# Substitutions in a nanobody modelled against a bacterial ABM domain

The starting design is a 124-residue nanobody for which no reliable placement on its target, a bacterial ABM domain-containing protein, is found. All structures and effects here come from comparing predicted interfaces, not from measurement.

Target: MDQICLVVPVQPGKSDDAREFMDELEKSRMADYAASEERIGITKEVWFLAGTPGGDTLVAYIESDDFGEALTRFSGSQNDFDLWFKQRLADSTGVDLNNPPEMTLPELLSSYSSELSVA

Starting nanobody: QVQLVESGGGLVQAGGSLTLSCVASGRLDSTIYMGWFRQAPGKEREFVAAITVSGGRTNYADSVKGRFTISRDDAKNTVYLQMNSLKPEETAVYYCAAVSISFLLIDFDDSYYWGQGTQVTVSS

Modelled complex:
Amino acid sequence: MDQICLVVPVQPGKSDDAREFMDELEKSRMADYAASEERIGITKEVWFLAGTPGGDTLVAYIESDDFGEALTRFSGSQNDFDLWFKQRLADSTGVDLNNPPEMTLPELLSSYSSELSVA
Amino acid sequence: QVQLVESGGGLVQAGGSLTLSCVASGRLDSTIYMGWFRQAPGKEREFVAAITVSGGRTNYADSVKGRFTISRDDAKNTVYLQMNSLKPEETAVYYCAAVSISFLLIDFDDSYYWGQGTQVTVSS
């Protein structure tokens, strides 16, 4: 289980585009989104928009079986929804998930969930 | 770490032109776009122009569209800002920025790297 938090700065003037992208994802594209997540092994994905002195930033918290493999599968995907997602992210942030930036996964030290089993 | 060195600032008459350069060095593999911001005395820093590392897409503040052009030389990791038809209100310190994706939000400014700034003065 990988748990990661991505910080993806939004291009200046693109914050409303980012909000619209995430709204479409959750409301009108949820079935395709869920199918995509299942194909690549992501089990939880949460998006935030945070204001910073440098500008607005998307923050994504992601749980996956193997984030490196999930990113590799998504990067190589030609599924119509995956292409749409990659294009919308590129429009808002400039990130090109067909050629993802090289990143080293952070070391997970501790996590808590109130839904942990009771023994 | 990303280091940014601006050059090309100076004094120019209103209506004139100036080209700013920004050379980036260091670890650029997580950089998603580079751009220019400016800050006039007593004012907040404002966005001028940006160019994405992948695909070379450009974005401009409304106040400079049609007069300023941003471009990038991928081989030299250098971003240029061509400023034409300069106006006195564009007198400011111009800062180069490189903006990166990261895994951690340690400080909200961690995604942004800034140069030292270069002064542009437009005389009437």

Residues are numbered sequentially along each chain, not by an antibody scheme. Each variant is compared with its parent, the best design so far.

(1) N59L replaces a CDR2 asparagine whose contacts are unknown in the unplaced starting design. In terms of binding the target, it presumably makes the binder superior to the parent. The leucine lies against target Q11 and K14, whose aliphatic stems may suit a nonpolar neighbour. N59L is carried forward.

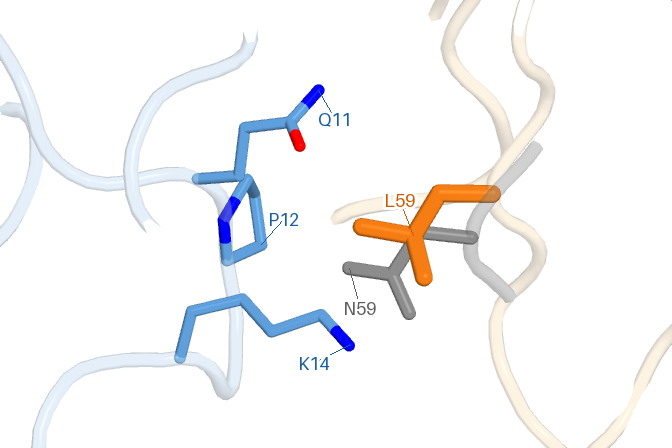
N59L near target Q11, P12 and K14, with the old side chain gray, the new one orange and target residues blue, as in all close-ups. Only one of the repeated predictions is pictured each time, with dashes for its possible hydrogen bonds; the text counts only contacts that most of the models share.

(2) S30A and I32Y alter CDR1, where the serine grazes target P101 and E102 and the isoleucine rests on target G94 and V95. Predicted association is strongly disfavored relative to the parent. The variant has no dependable pose; tyrosine may crowd the target loop, but the substitutions cannot be separated.

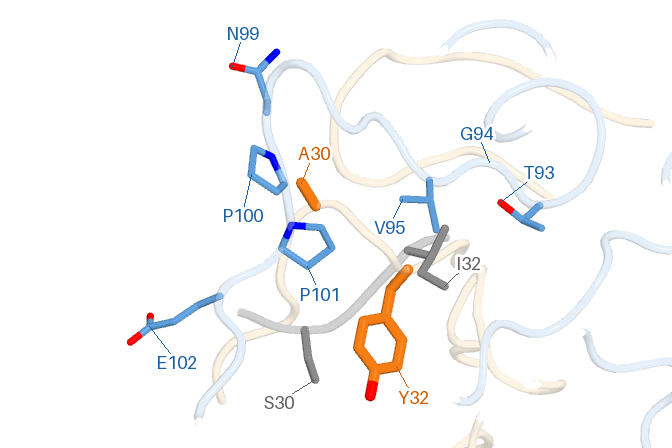
S30A and I32Y, laid onto the parent's pose, near target G94, V95, P101 and E102.

(3) F103L changes a CDR3 ring that contacts target I4, L6 and M103 through P106. It is expected to lower affinity. Leucine loses target I4 and M103, which suggests that it underfills this hydrophobic site, and a new hydrogen bond from binder S30 to the target E102 backbone does not compensate.

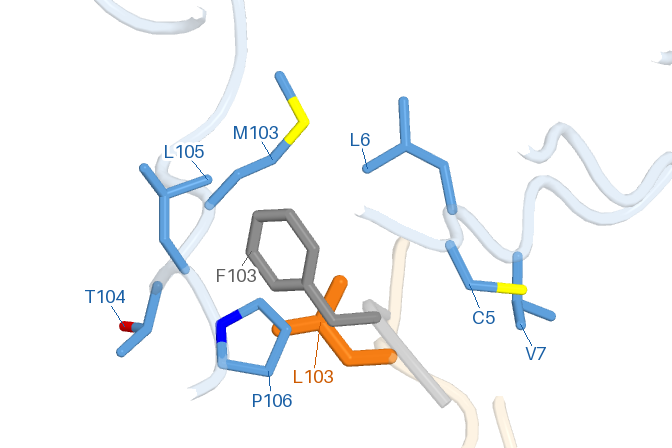
F103L near target L6 and M103 through P106.

(4) D29Q changes a CDR1 aspartate that makes a backbone hydrogen bond with target E102 despite their like charges, while S54A removes a CDR2 hydroxyl bonded to target D96. Together they presumably make the binder inferior to the parent, and its placement becomes uncertain. Losing the serine's bond may outweigh any relief of repulsion.

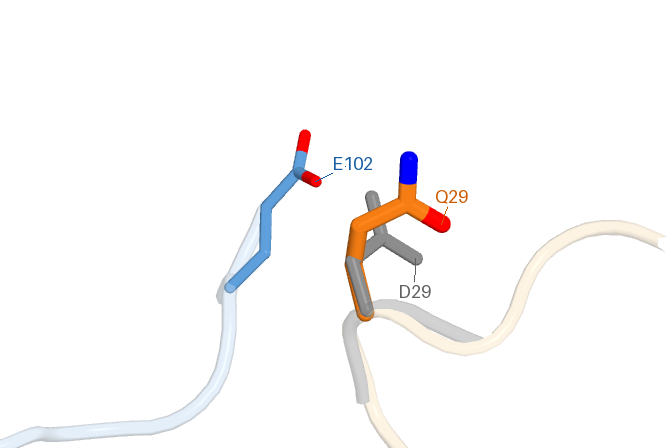
D29Q beside target E102.

(5) S102D affects a CDR3 serine whose backbone pairs with target strand residue V7. Modelled association is disfavored, and no reliable pose emerges. A carboxylate may be costly to bury beside this largely nonpolar strand.

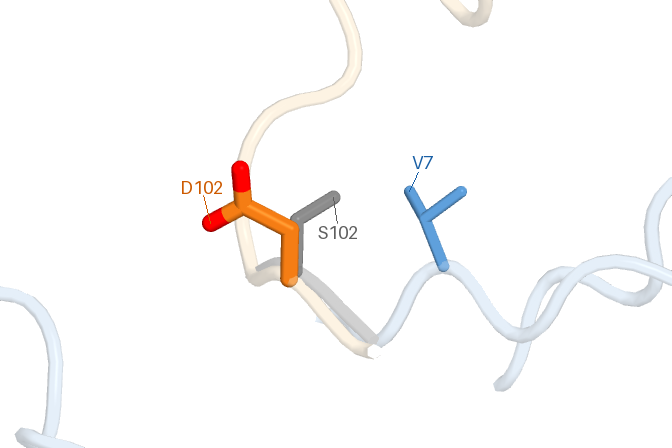
S102D beside target V7.

(6) Y33F alters a CDR1 tyrosine touching target Q11, and I101M a CDR3 isoleucine touching target V8, P101 and M103. The pair is expected to raise affinity. Phenylalanine spans target V10, Q11 and P12, and methionine additionally reaches target V95. Binder I32 shifts from target G94 to T93, and binder D29 loses its backbone bond. Broader nonpolar packing is a plausible cause, and both substitutions enter the parent.

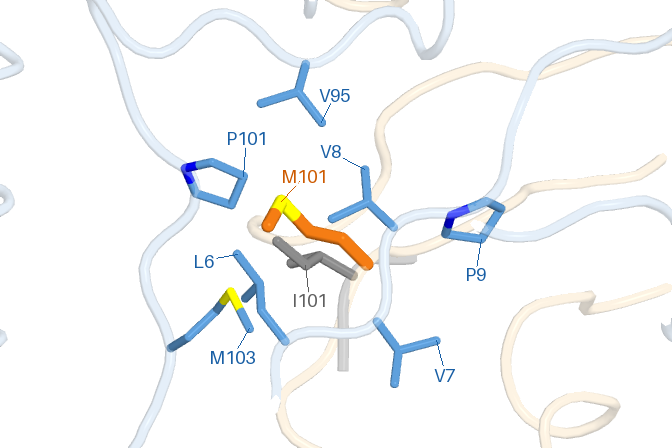
I101M among target L6, V8, V95, P101 and M103.

(7) L104H and F108M lie in CDR3, where the leucine brushes target C5 and V7 and the phenylalanine rests on target T52. They presumably leave binding on par with the parent. Histidine only skims target V7, while methionine meets both V7 and T52, perhaps standing in for the ring. Neither is retained.

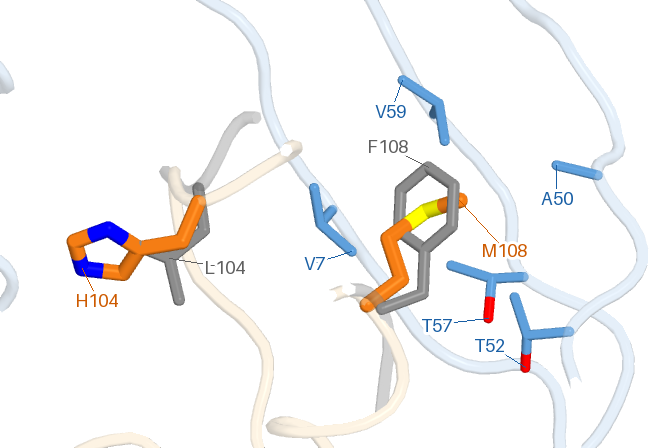
F108M and L104H near target V7, A50, T52 and V59.

(8) L104H is now paired with S111L, at a CDR3 serine in marginal contact with target V7 and P9. Predicted association is strongly favored over the parent. Histidine hydrogen-bonds to target T104, including its backbone, and rests on target P106, while leucine covers target V7 and P9. Binder F103 gains target L71 and P101, and binder F108 gains target A50. Since the histidine made no such bonds in the previous variant, its fit may depend on its companions. Both substitutions are carried forward.

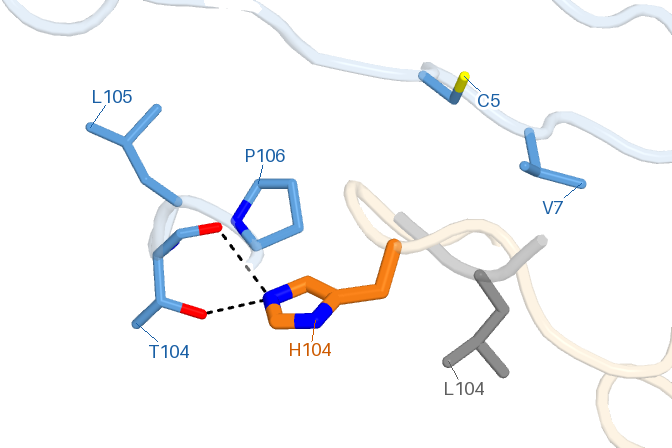
L104H near target V7, T104 and P106.

(9) F33W enlarges the ring on target V10 through P12, and H104L removes the histidine bonded to target T104. They are expected to lower affinity sharply. Tryptophan loses target V10, leucine only grazes the surface, and binder F103 leaves target L71 and P101. The missing hydrogen bonds and the bulkier ring could each contribute.

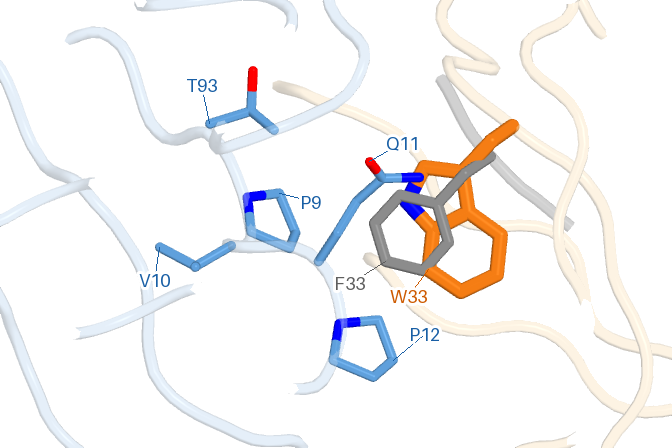
F33W near target V10, Q11 and P12.

(10) F33Y restores a hydroxyl to the ring on target V10 through P12, and Y112R replaces a CDR3 tyrosine lying on target P9 and G54. They presumably make the binder far inferior to the parent. Arginine bonds to the backbone of target G54 and D56, but the restored tyrosine keeps only target Q11, and binder H104 loses a bond to target T104. The new polar contacts apparently fail to offset losses elsewhere.

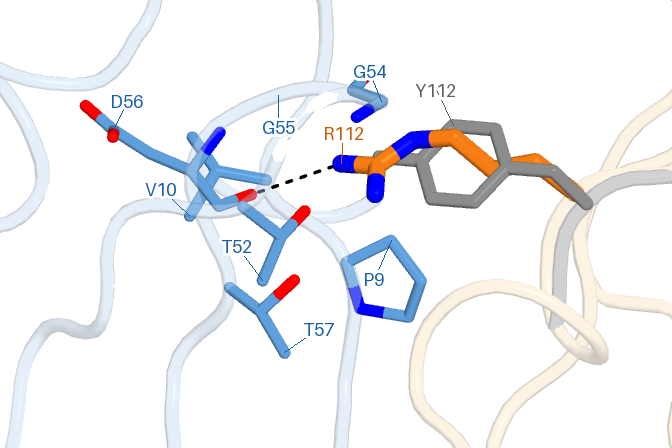
Y112R near target P9, G54, G55 and D56.

(11) M101I reverts the methionine on target L6, V8, V95 and P101, while F103L shrinks the ring among target I4, L6, F67, L71, P101 and M103. Modelled association is strongly disfavored. Isoleucine keeps the methionine's partners, but leucine loses target I4, L71 and P101. Underfilling is again a likely contributor, consistent with F103L alone.

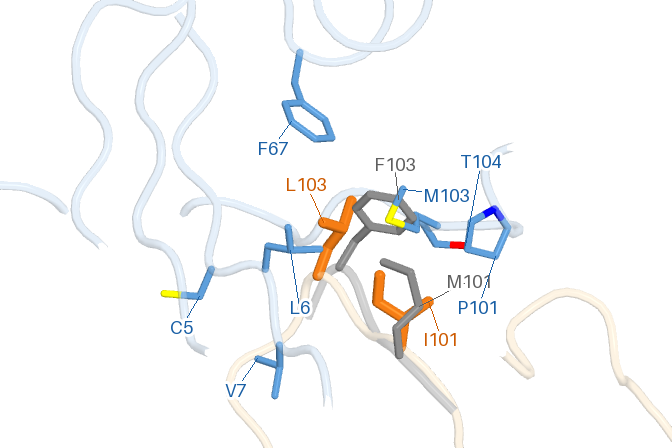
F103L and M101I near target L6, F67, P101 and M103.

(12) S30R replaces the serine against target P101, and F33Y again alters the ring on target V10 through P12. The pair is expected to lower affinity. Arginine bonds to target T104 and the E102 backbone, and binder R57 gains a salt bridge with target D91. Tyrosine, however, again holds only target Q11, which may cost more than these additions return.

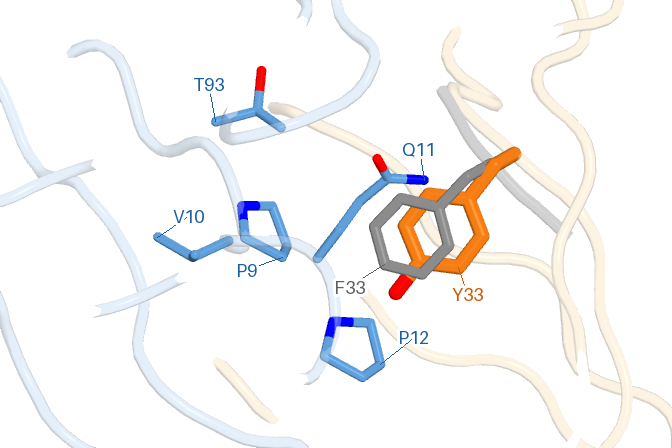
F33Y near target V10, Q11 and P12.

(13) D29P removes the acid near target E102, and Y112S removes the ring on target P9 and G54. They presumably make the binder far inferior to the parent, and it cannot be placed with confidence. Proline may constrain CDR1 unfavorably, or serine may leave the target proline uncovered.

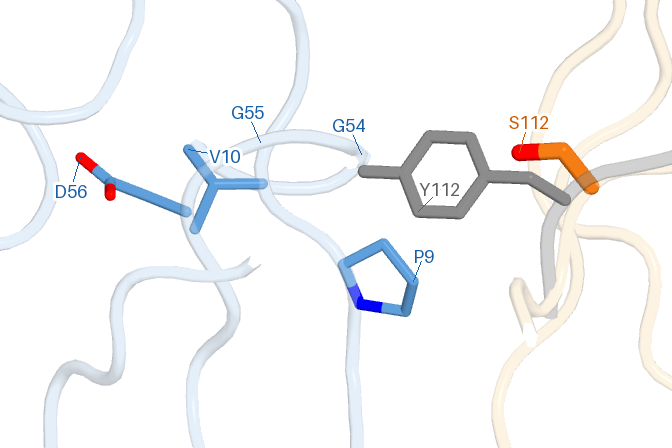
Y112S near target P9, G54 and D56.

(14) F103W enlarges the ring in the hydrophobic site around target L6, and F108Q puts a polar residue in place of the ring on target V7, A50, T52 and V59. Predicted association is strongly disfavored. Tryptophan loses target L71 and P101, glutamine touches only target T52 and P53, and binder H104 no longer bonds to target T104. Excess bulk and lost nonpolar cover are both plausible causes.

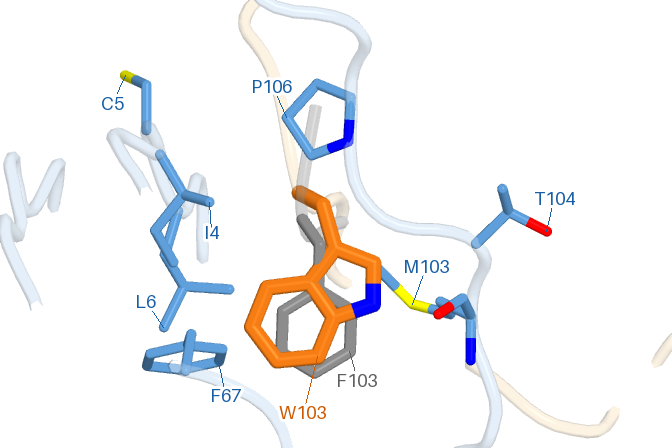
F103W near target I4, L6, F67, M103 and P106.

(15) Y112F removes only the hydroxyl from the tyrosine on target P9 and G54. It is expected to lower affinity. Phenylalanine keeps the same partners, so the contacts do not explain the apparent value of the hydroxyl.

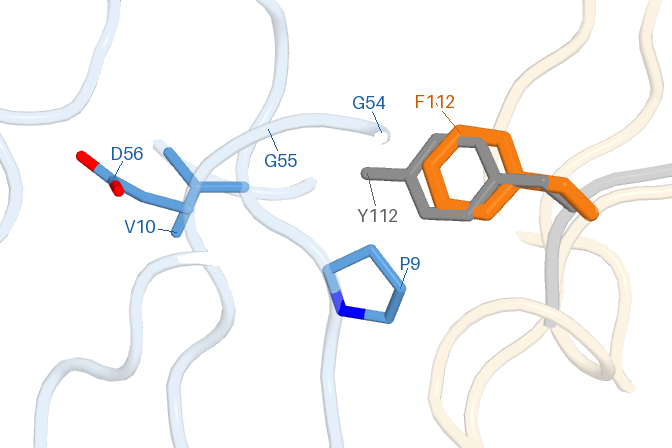
Y112F near target P9, G54 and D56.

(16) I32W enlarges the residue on target T93 and V95, while F103V shortens the one reaching target I4, L6, F67 and L71. They presumably make the binder far inferior to the parent, and no trustworthy pose remains. Crowding at the first site, a cavity at the second, or both could be responsible.

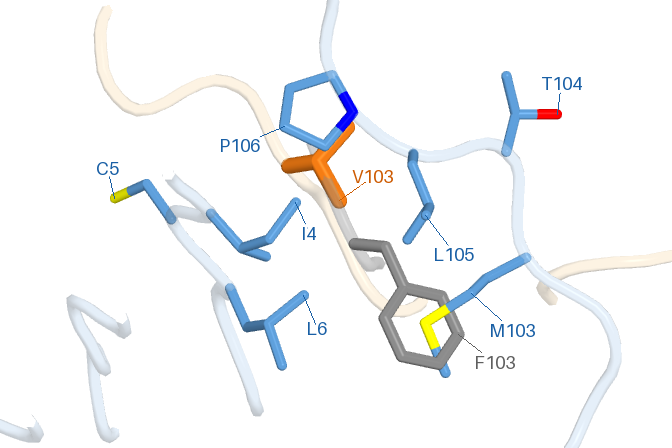
F103V near target I4, L6, M103 and P106.

(17) F33Y, at the ring on target V10 through P12, accompanies F108L, at the ring on target V7, A50, T52 and V59. Modelled association is strongly disfavored. Tyrosine retains only target Q11 and leucine only target T52, while binder F103 loses target L71 and P101. Thinner packing across these patches probably explains the decline.

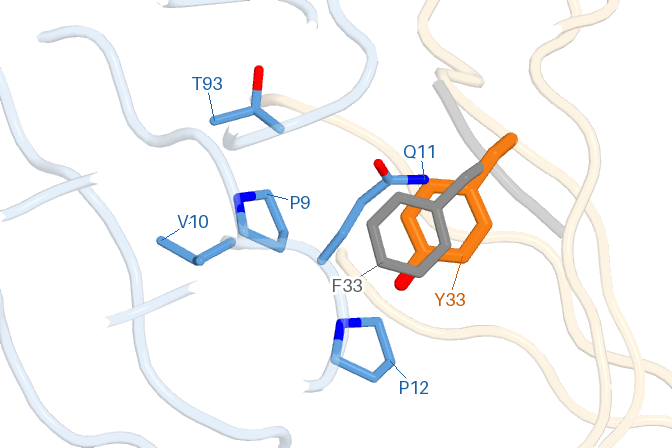
F33Y near target V10, Q11 and P12.

The best design overall is variant 8, which carries Y33F, N59L, I101M, L104H and S111L. It has a confidently modelled interface and is predicted to bind far better than the starting design.

Final nanobody: QVQLVESGGGLVQAGGSLTLSCVASGRLDSTIFMGWFRQAPGKEREFVAAITVSGGRTLYADSVKGRFTISRDDAKNTVYLQMNSLKPEETAVYYCAAVSMSFHLIDFDDLYYWGQGTQVTVSS

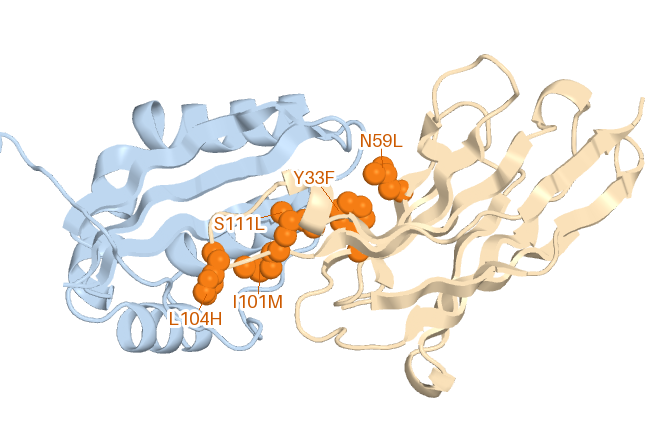
The final complex, with the target pale blue, the binder pale orange and side chains that differ from the start as orange spheres.

The predictions favor a largely hydrophobic CDR3 laid along the target strand from I4 to P9. Binder S102 pairs with the backbone of target V7, and binder F103 fills the site around target L6, F67 and L71. Binder M101 meets target V8 and V95, binder F108 and L111 cover target V7 and its neighbours, and binder Y112 rests on target P9. Outside CDR3, nonpolar F33 and L59 suit the target loop from V10 to K14. Polar side chains appear useful where they have a specific partner, as binder H104 has in target T104 and binder S54 in target D96.

Single substitutions support leucine over asparagine at binder position 59, and argue against aspartate at 102, leucine at 103 and phenylalanine at 112. Less certainly, because they come from paired substitutions, the predictions disfavor large aromatics at 32, tyrosine or tryptophan at 33, tryptophan or valine at 103, and leucine or glutamine at 108. Overall, they favor well-fitted nonpolar packing over extra hydrogen bonds gained at its expense.